Side-chain replacements in a minibinder for a zinc ribbon protein

The target is a zinc ribbon domain-containing protein from Bacillaceae.

Target sequence: MKAWHTQDINGEMQEIVFAETRAKAIYQSEAYGWTDYINVRIKRARYADGLEGNPKQLKQSMLENGWWFECDSCLTHVDIENLINQPIVTNNGKVMCDTCFNKKFNRRSNNELK

Starting binder sequence: MTIEELEALADTLPPKPRVAYRAFLALVKARPASKAEQYNFQRAWVRLRRLMRPDEAMQKILVLVRDYFLAEGFEIYSFAGEKGDRRQ

In silico complex, binder last:
Amino acid sequence: MKAWHTQDINGEMQEIVFAETRAKAIYQSEAYGWTDYINVRIKRARYADGLEGNPKQLKQSMLENGWWFECDSCLTHVDIENLINQPIVTNNGKVMCDTCFNKKFNRRSNNELK
Amino acid sequence: MTIEELEALADTLPPKPRVAYRAFLALVKARPASKAEQYNFQRAWVRLRRLMRPDEAMQKILVLVRDYFLAEGFEIYSFAGEKGDRRQ
Repeated sequence: MKAWHTQDINGEMQEIVFAETRAKAIYQSEAYGWTDYINVRIKRARYADGLEGNPKQLKQSMLENGWWFECDSCLTHVDIENLINQPIVTNNGKVMCDTCFNKKFNRRSNNELK
Repeated sequence: MTIEELEALADTLPPKPRVAYRAFLALVKARPASKAEQYNFQRAWVRLRRLMRPDEAMQKILVLVRDYFLAEGFEIYSFAGEKGDRRQ
């Protein structure tokens, strides 16, 4: 299904929604209710087309296409440009910073080579 | 943690985040029910995080607050966005 990037005018609520049309995507978005009568900003997110059933691939595609997230555990800002603390997408589609992911699995994989 | 313990943490915050933090906890205690109240809750949460996000100690407090209201059955939306937003 077509993917759409929706947001409110201030960028406070941003999401990918899946819908056949622009109008259906707007009505489904949280941004539509966020500011009531303000224009929902919307554009095609072709990089996410067909990924509504694959939360891991969806988040990976979003990261590769300029999205940032907050780590599911510690809420720190993560994006693909963070060379020190890279984002990791879990199988159920959560985004974590490398530090929190390694703590959860009790691993020091990237730093153990020193 | 209890809501009372979370309220006591406000004293460790700088004045501007402290005001926003107390206001947010008041919304948690009011238990927003209507759709409009839930949007106000989510908006207050986003804005509180933007005030507290730059500081590691304040981020730890945010995690405690998030864990509290999730355990109380509140829903939050994952916040994310594209780079190129001029928010800071």

Every structure and binding effect described here is predicted by computation, and none is measured in a laboratory.

Take the starting binder as our template, the design to beat. Is a variant with glycine in place of both Arg49 and Ala80 worse at binding? No, the two are predicted to be comparable. Arg49 forms a salt bridge with the target's Glu70, and Ala80 rests against the target's Trp67 and Phe69. The glycines give up the bridge and most of that packing. The binder's Arg53 and Leu62 meanwhile settle against target Leu75, which may compensate. We keep the template.

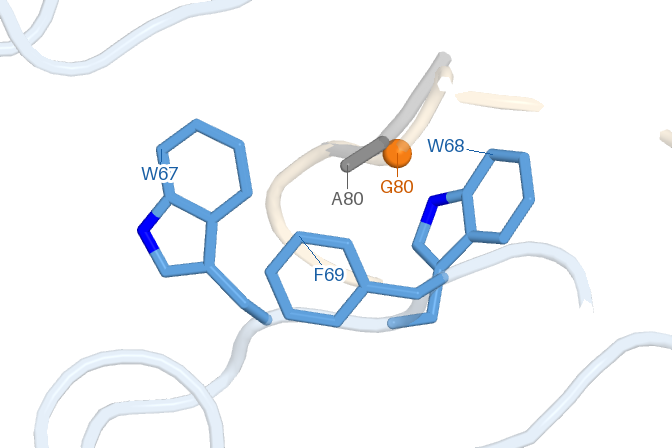
Glycine in place of Ala80 near target Trp67, Trp68 and Phe69, with the old side chain gray, the new residue orange and the target's residues blue. Each close-up shows one of several predicted models, with close polar atoms joined by dashes; the discussion ignores those that don't recur across predictions.

What does methionine in place of the binder's Glu82 do to affinity? It leaves predicted affinity about the same, so the template stands. Methionine cannot keep glutamate's salt bridge to target Lys43 or its hydrogen bond to His5, and two hydrogen bonds to target Glu30 disappear elsewhere. It does preserve the packing against target His5 and Trp67 and the backbone bond to Gln14, which may matter more at this strand position than charge.

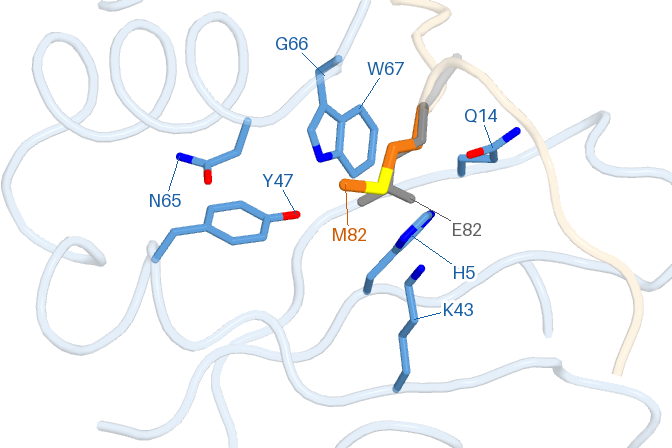
Methionine in place of Glu82, with target His5, Gln14, Lys43 and Trp67.

With tyrosine in place of both Phe79 and Lys83, would you call the binder stronger or weaker? Neither, by prediction, and we keep neither loop replacement. Tyr79 makes a backbone hydrogen bond with target Glu70, which phenylalanine only grazes. Tyr83 exchanges lysine's salt bridges to target Asp79 and Glu81 for hydrogen bonds to His77 and Asp79. Gains and losses may simply cancel.

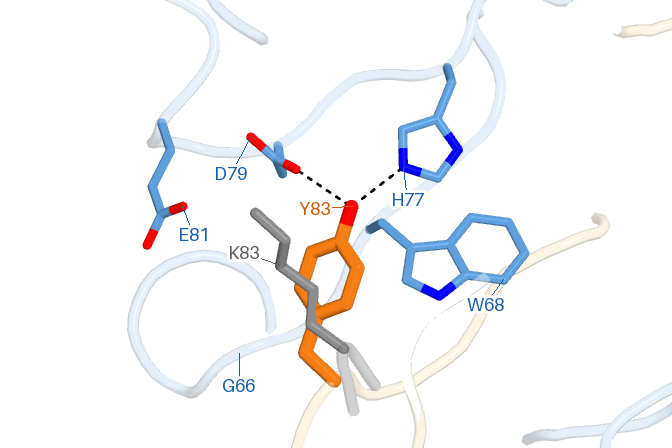
Tyrosine in place of Lys83, with target Trp68, His77, Asp79 and Glu81.

Does the binder do worse with asparagine in place of Tyr39? No, its modelled binding is comparable, and the template stays. From the third helix, tyrosine hydrogen-bonds to target Glu30 and lies against Gly33 and Trp34. The shorter asparagine still touches that tryptophan and bonds to the backbone of target Gly33 instead, apparently a fair exchange.

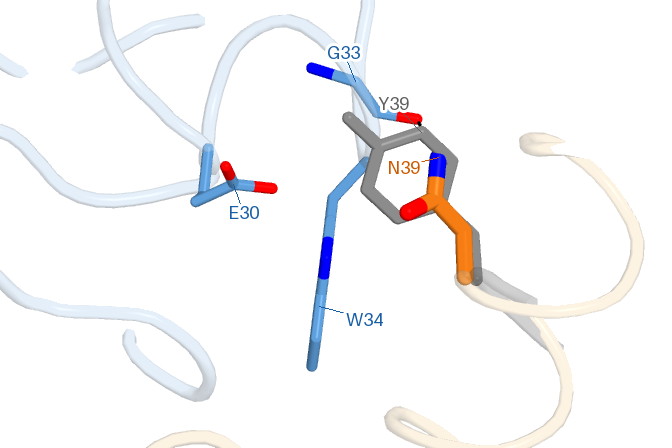
Asparagine in place of Tyr39, beside target Glu30, Gly33 and Trp34.

What happens to affinity with phenylalanine in place of the binder's Arg43? It is predicted to fall, and the variant is set aside. Arginine, one helical turn beyond Tyr39, lies against target Trp34 and hydrogen-bonds to its backbone. A phenyl ring cannot donate that bond, a plausible cause, though the variant yields no reliable bound structure to inspect.

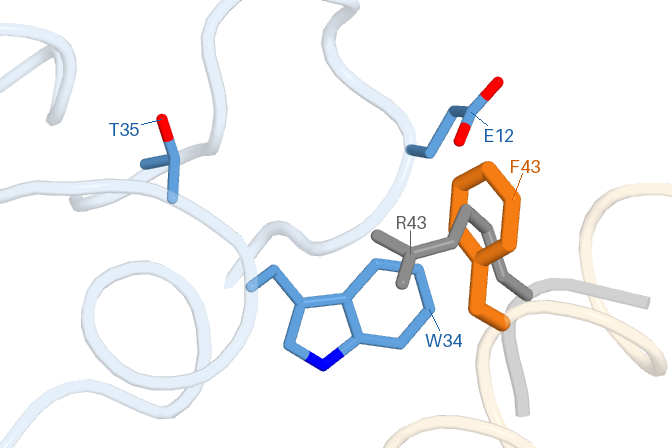
Phenylalanine in place of Arg43, with target Glu12, Trp34 and Thr35.

Put phenylalanine in place of both Leu62 and Tyr77: is the binder stronger or weaker? Far weaker, the prediction says, so both are dropped. In the template, Leu62 on the fourth helix only brushes target Leu75, while the loop residue Tyr77 contacts target Met13 and hydrogen-bonds to Glu30. The variant cannot be placed on the target with confidence. Added bulk at 62, the missing hydroxyl at 77, or both could be responsible.

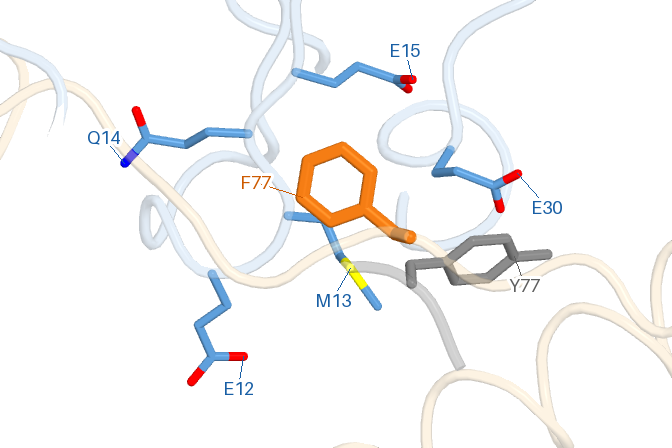
Phenylalanine in place of Tyr77, near target Glu12, Met13, Gln14 and Glu30.

Is a variant with isoleucine in place of Trp45 a poorer binder than the template? Yes, it is computed to be worse and goes no further. Trp45 reaches from the third helix to target Leu75. Isoleucine is also hydrophobic, so the ring's size or shape may be what counts, although how this variant would sit is uncertain.

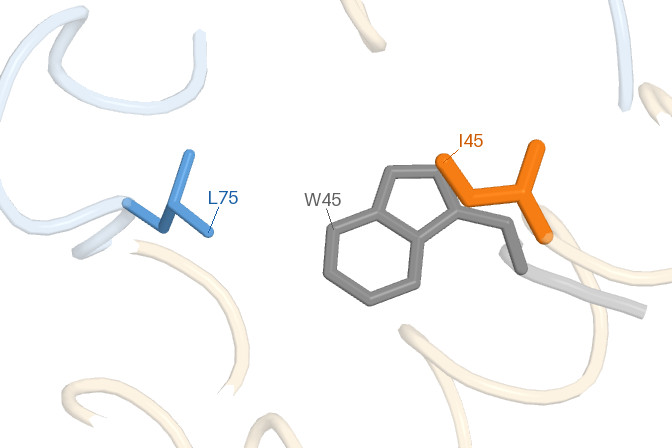
Isoleucine in place of Trp45, opposite target Leu75.

How does glutamine in place of the binder's Arg43 affect affinity? It lowers predicted affinity, and we leave it behind. No trustworthy structure shows what becomes of arginine's contacts with target Trp34. Glutamine can donate a hydrogen bond, yet it loses ground as phenylalanine does, which suggests that arginine's length or positive charge matters too.

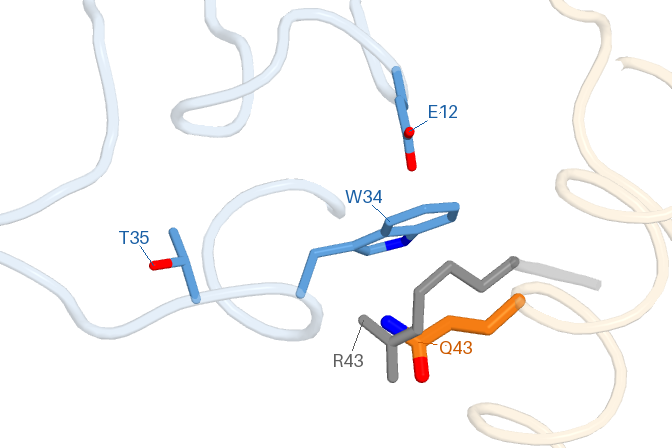
Glutamine in place of Arg43, with target Glu12, Trp34 and Thr35.

Would lysine in place of Arg50 make a stronger or a weaker binder? Neither; the expected binding is much as before, and arginine stays. Arg50, on the third helix, both presses against target Glu12 and forms a salt bridge with it. Lysine retains only the bridge, so the extra packing seems dispensable.

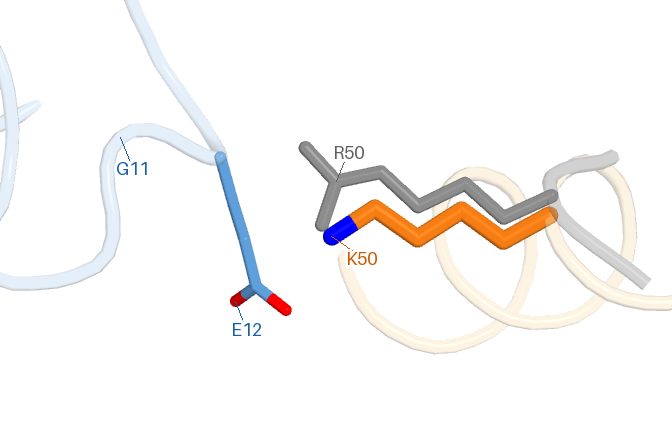
Lysine in place of Arg50, beside target Gly11 and Glu12.

Is the binder worse with leucine in place of Arg43 and lysine in place of Phe79? Yes, far worse by prediction, and the pair is discarded. Leucine cannot make arginine's hydrogen bond to target Trp34, and lysine brings a charge to where phenylalanine skims several target residues, including Met13, Trp34 and Trp68. The result fits the other losses at 43, but with two replacements and no dependable structure we cannot divide the blame.

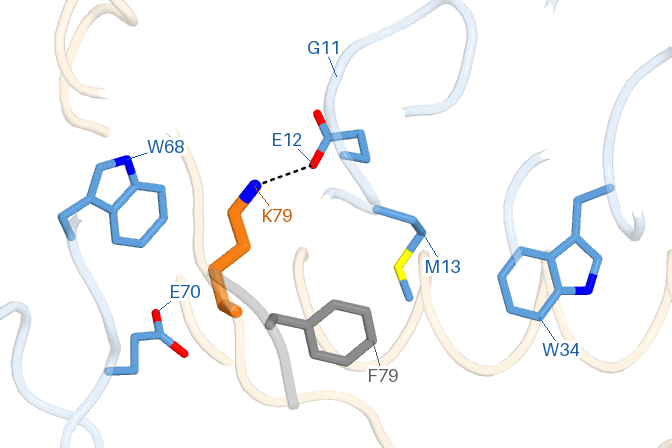
Lysine in place of Phe79, among target Glu12, Met13, Trp34, Trp68 and Glu70.

What does phenylalanine in place of Arg87, in the binder's tail, do to affinity? Computed affinity is essentially unchanged, and so is our template. Arginine has no lasting partner on the target, whereas phenylalanine finds target Trp68. An added aromatic contact evidently need not improve a design.

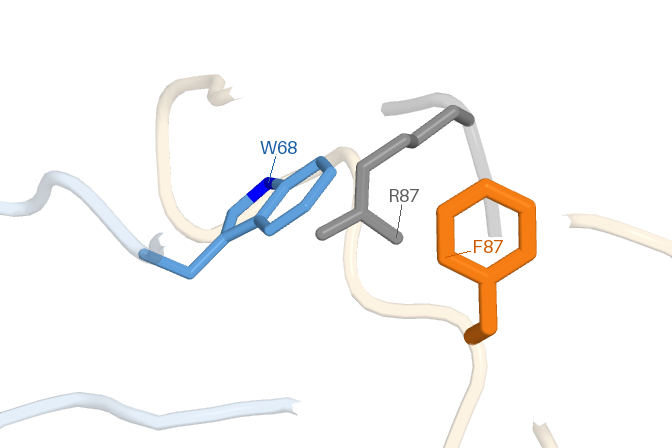
Phenylalanine in place of Arg87 near target Trp68, with the old binder superimposed on the new pose.

With glycine in place of Ala80 and asparagine in place of Lys83, do you expect a stronger or weaker binder? Neither is predicted, and the template holds. Glycine loosens the packing on target Trp67 and Phe69. Asparagine loses lysine's salt bridges to target Asp79 and Glu81 and its backbone bond with Gly66. The binder's Gln59 picks up target Cys74, but the contacts do not really explain why so much loss is tolerated.

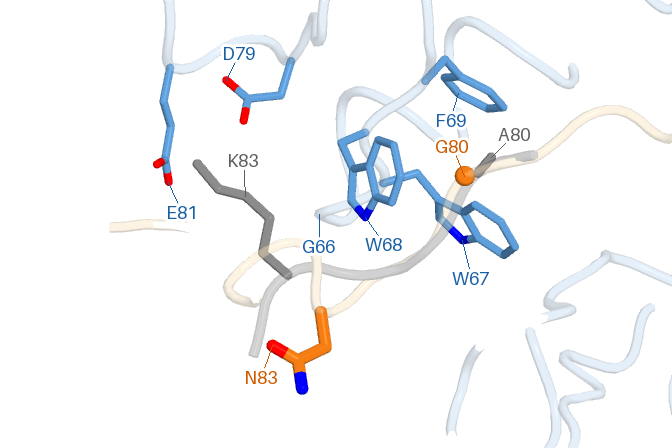
Asparagine in place of Lys83 and glycine in place of Ala80, with target Gly66, Trp67, Phe69, Asp79 and Glu81.

Does a variant with lysine in place of Arg49 and arginine in place of Gln59 bind worse than the template? No, it is predicted to bind far better, and it becomes the new template. Lys49 keeps the packing and salt bridge with target Glu70, and Arg59, on the fourth helix, lies against target Thr76 as glutamine does. The binder's Tyr39 even loses its hydrogen bond to target Glu30. These contacts do not account for the gain. Extra positive charge may suit a site rich in acidic residues, but neither replacement can be credited alone.

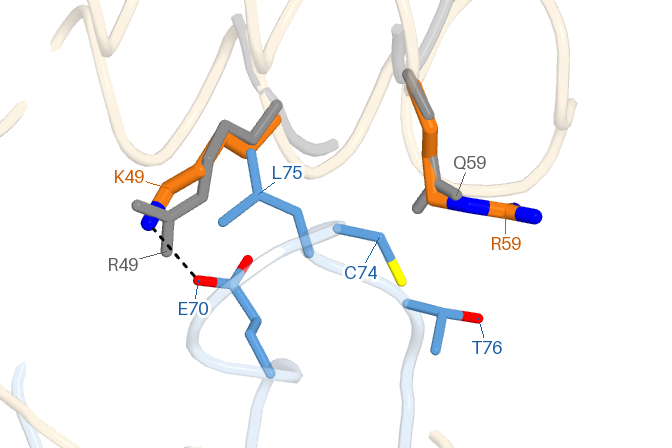
Arginine in place of Gln59 and lysine in place of Arg49, with target Glu70, Cys74, Leu75 and Thr76.

On this template, what does glycine in place of Phe79 do to affinity? It raises predicted affinity, and we carry it forward. Phenylalanine here leans on target Met13; glycine gives that up and hydrogen-bonds through its backbone to target Glu70, including a bond between the two main chains. Nearby, binder Ser78 bonds to Glu70 too, and binder Tyr77 to the backbone of target Gln14. Glycine's flexibility probably lets the whole loop fit more closely. The main-chain bond alone may not suffice, since the earlier Tyr79 variant has it without a gain.

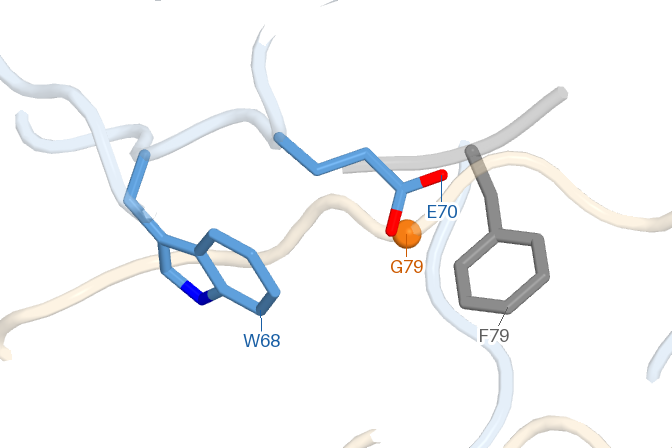
Glycine in place of Phe79 near target Trp68 and Glu70, with the old binder superimposed on the new pose.

If we put glutamate in place of Arg86, is the binder stronger or weaker? Neither; modelled binding is comparable, so Arg86 remains. The arginine holds no stable contact, and glutamate only grazes target Trp68 and His77. Reversing a charge probably matters little in a residue so loosely engaged.

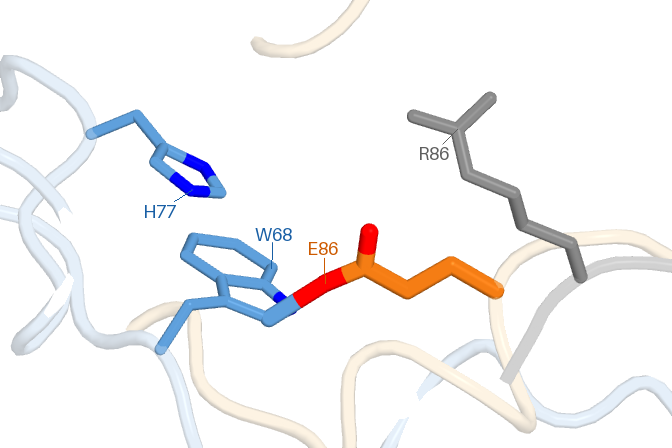
Glutamate in place of Arg86 near target Trp68 and His77, with the old binder superimposed on the new pose.

Is a variant with tryptophan in place of Tyr77 and proline in place of Arg87 worse at binding? No, it is predicted to be better, and both replacements enter the template. Tyrosine touches target Met13 and bonds to the backbone of Gln14; the broader tryptophan loses that bond but spreads across target Glu12, Met13 and Trp34. Position 87 has no steady partner before or after, though the neighboring Gln88 now reaches target Trp68. Binder Lys35 also gains a bond to the backbone of target Gly33, while Ser78 loses its bond to target Glu70. Wider packing is an attractive explanation, but proline may contribute by shaping the tail.

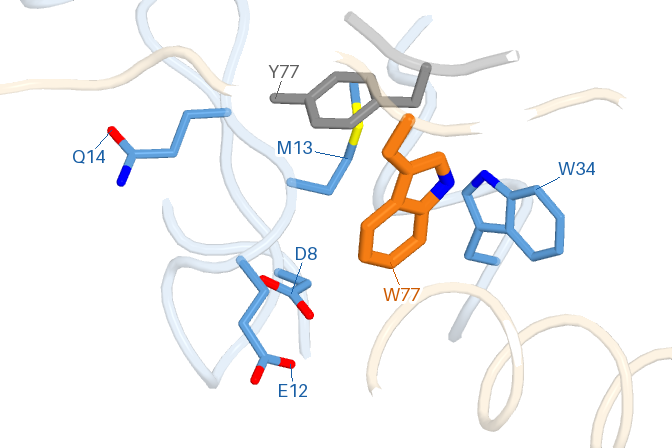
Tryptophan in place of Tyr77, with target Glu12, Met13, Gln14 and Trp34.

What becomes of affinity when the binder has isoleucine in place of Gln42 and histidine in place of Lys49? It drops sharply in the prediction, and we keep the template. There, Gln42 rests on target Trp34 and Lys49 pairs with target Glu70; for the variant, no convincing bound arrangement emerges. Histidine is shorter than lysine and mostly neutral, but the earlier Gly49 variant loses the same bridge without apparent harm. The branched isoleucine or a poor fit of the histidine ring could therefore be involved.

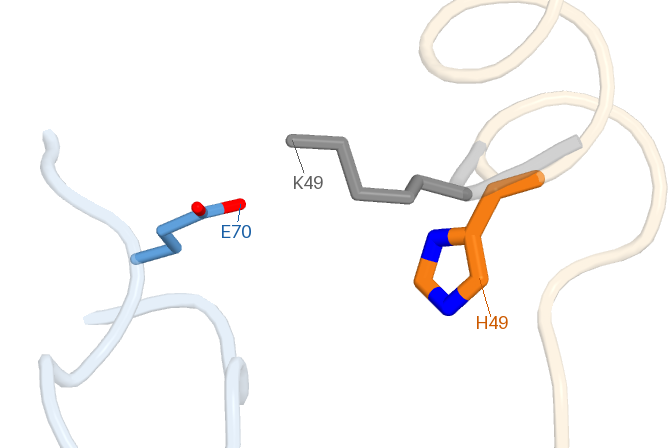
Histidine in place of Lys49 near target Glu70, with the variant superimposed on the template's pose.

Would isoleucine in place of Leu62 and tyrosine in place of Ser78 give a stronger or weaker binder? A weaker one, as computed, so neither is kept. Both positions actually gain contact: Ile62 meets target Leu75, and Tyr78 lies against target Phe69 and Glu70 and bonds to the latter's backbone, where the old residues hardly touch. Elsewhere, however, binder Lys35 and Gln38 let go of target Trp34, and the bond from Lys35 to target Gly33 disappears. A closer local fit may come at the expense of the third helix.

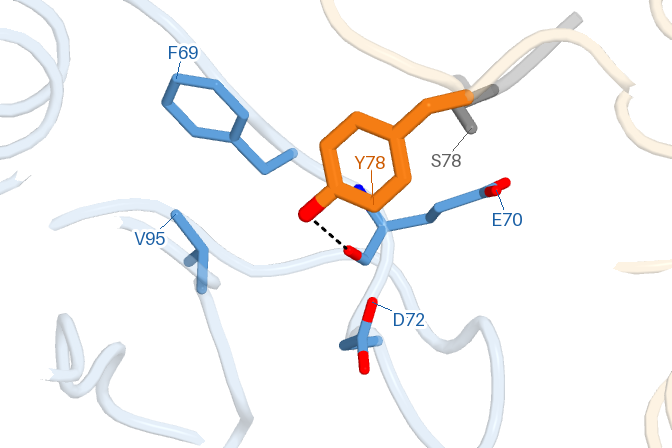
Tyrosine in place of Ser78, beside target Phe69, Glu70 and Asp72.

Does the binder fare worse with tyrosine in place of Arg53 and valine in place of Ala80? Yes, predicted binding is far worse, and the template is retained. Arg53, on the third helix, forms a salt bridge with target Glu70, bonds to the backbone of Leu75, and lies against Trp68, Thr76 and His77. Tyrosine manages only packing and a hydrogen bond with that glutamate. Val80 keeps alanine's target partners, Trp67 and Phe69, while binder Lys35, Gln38 and Arg59 lose contacts. The loss of arginine's network looks the likelier cause, though valine's bulk is not tested separately.

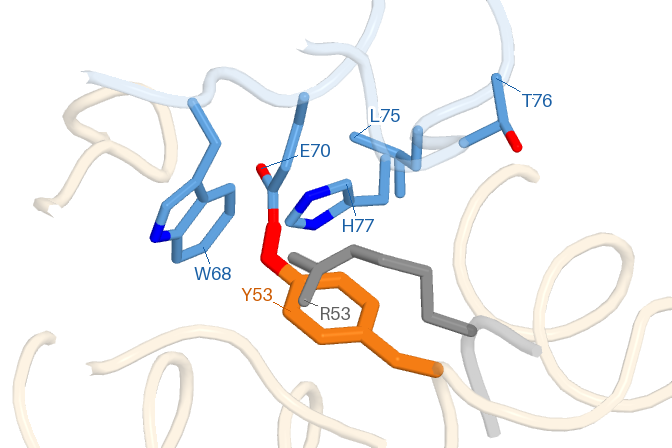
Tyrosine in place of Arg53, with target Trp68, Glu70, Leu75, Thr76 and His77.

The best design overall therefore has lysine in place of Arg49, arginine in place of Gln59, tryptophan in place of Tyr77, glycine in place of Phe79 and proline in place of Arg87. It is predicted to bind far better than the starting design, with a confidently modelled interface.

Final binder sequence: MTIEELEALADTLPPKPRVAYRAFLALVKARPASKAEQYNFQRAWVRLKRLMRPDEAMRKILVLVRDYFLAEGFEIWSGAGEKGDRPQ

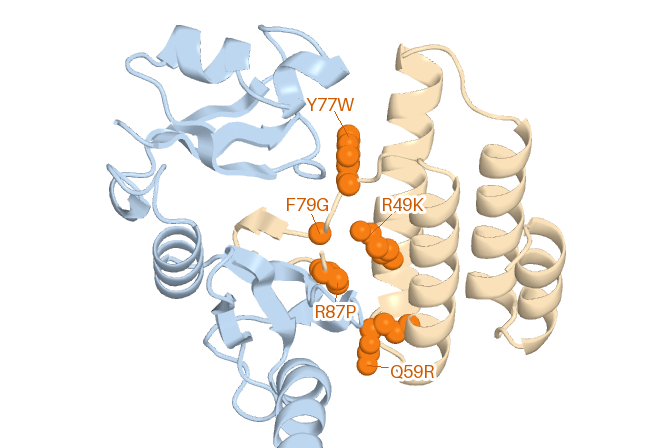
The whole final complex, with the target pale blue, the binder pale orange and the side chains that differ from the start as orange spheres.

So what does this target want from a binder? The predictions favor long, positively charged side chains along the third helix: Arg43 and Arg47 facing target Glu12, and Lys49 and Arg53 facing target Glu70. They favor covering target Trp34 with the binder's Lys35, Gln38, Tyr39 and Gln42, joined by a broad aromatic ring at 77 that also reaches target Met13. On the fourth helix, Arg59, the hydrophobic Val63 and Arg66 hold the target stretch from Asp72 to Thr76 through packing and hydrogen bonds to its backbone. Remember that Lys49 with Arg59, and Trp77 with Pro87, are supported only as pairs.

Further along the binder, the predictions favor small residues at 79 to 81. Gly79 and Gly81 pair with the target's backbone at Glu70 and Trp68, and Ala80 fits against target Trp67 and Phe69. The binder's Glu82 and Lys83 add salt bridges, but these appear replaceable, as do the side chains at 39, 86 and 87.

The predictions argue against giving up the binder's Arg43 or putting isoleucine in place of Trp45. They also disfavor the pairs Phe62 with Phe77, Ile42 with His49, Ile62 with Tyr78, and Tyr53 with Val80. A new local contact is worth having only if the rest of the modelled interface can accommodate it.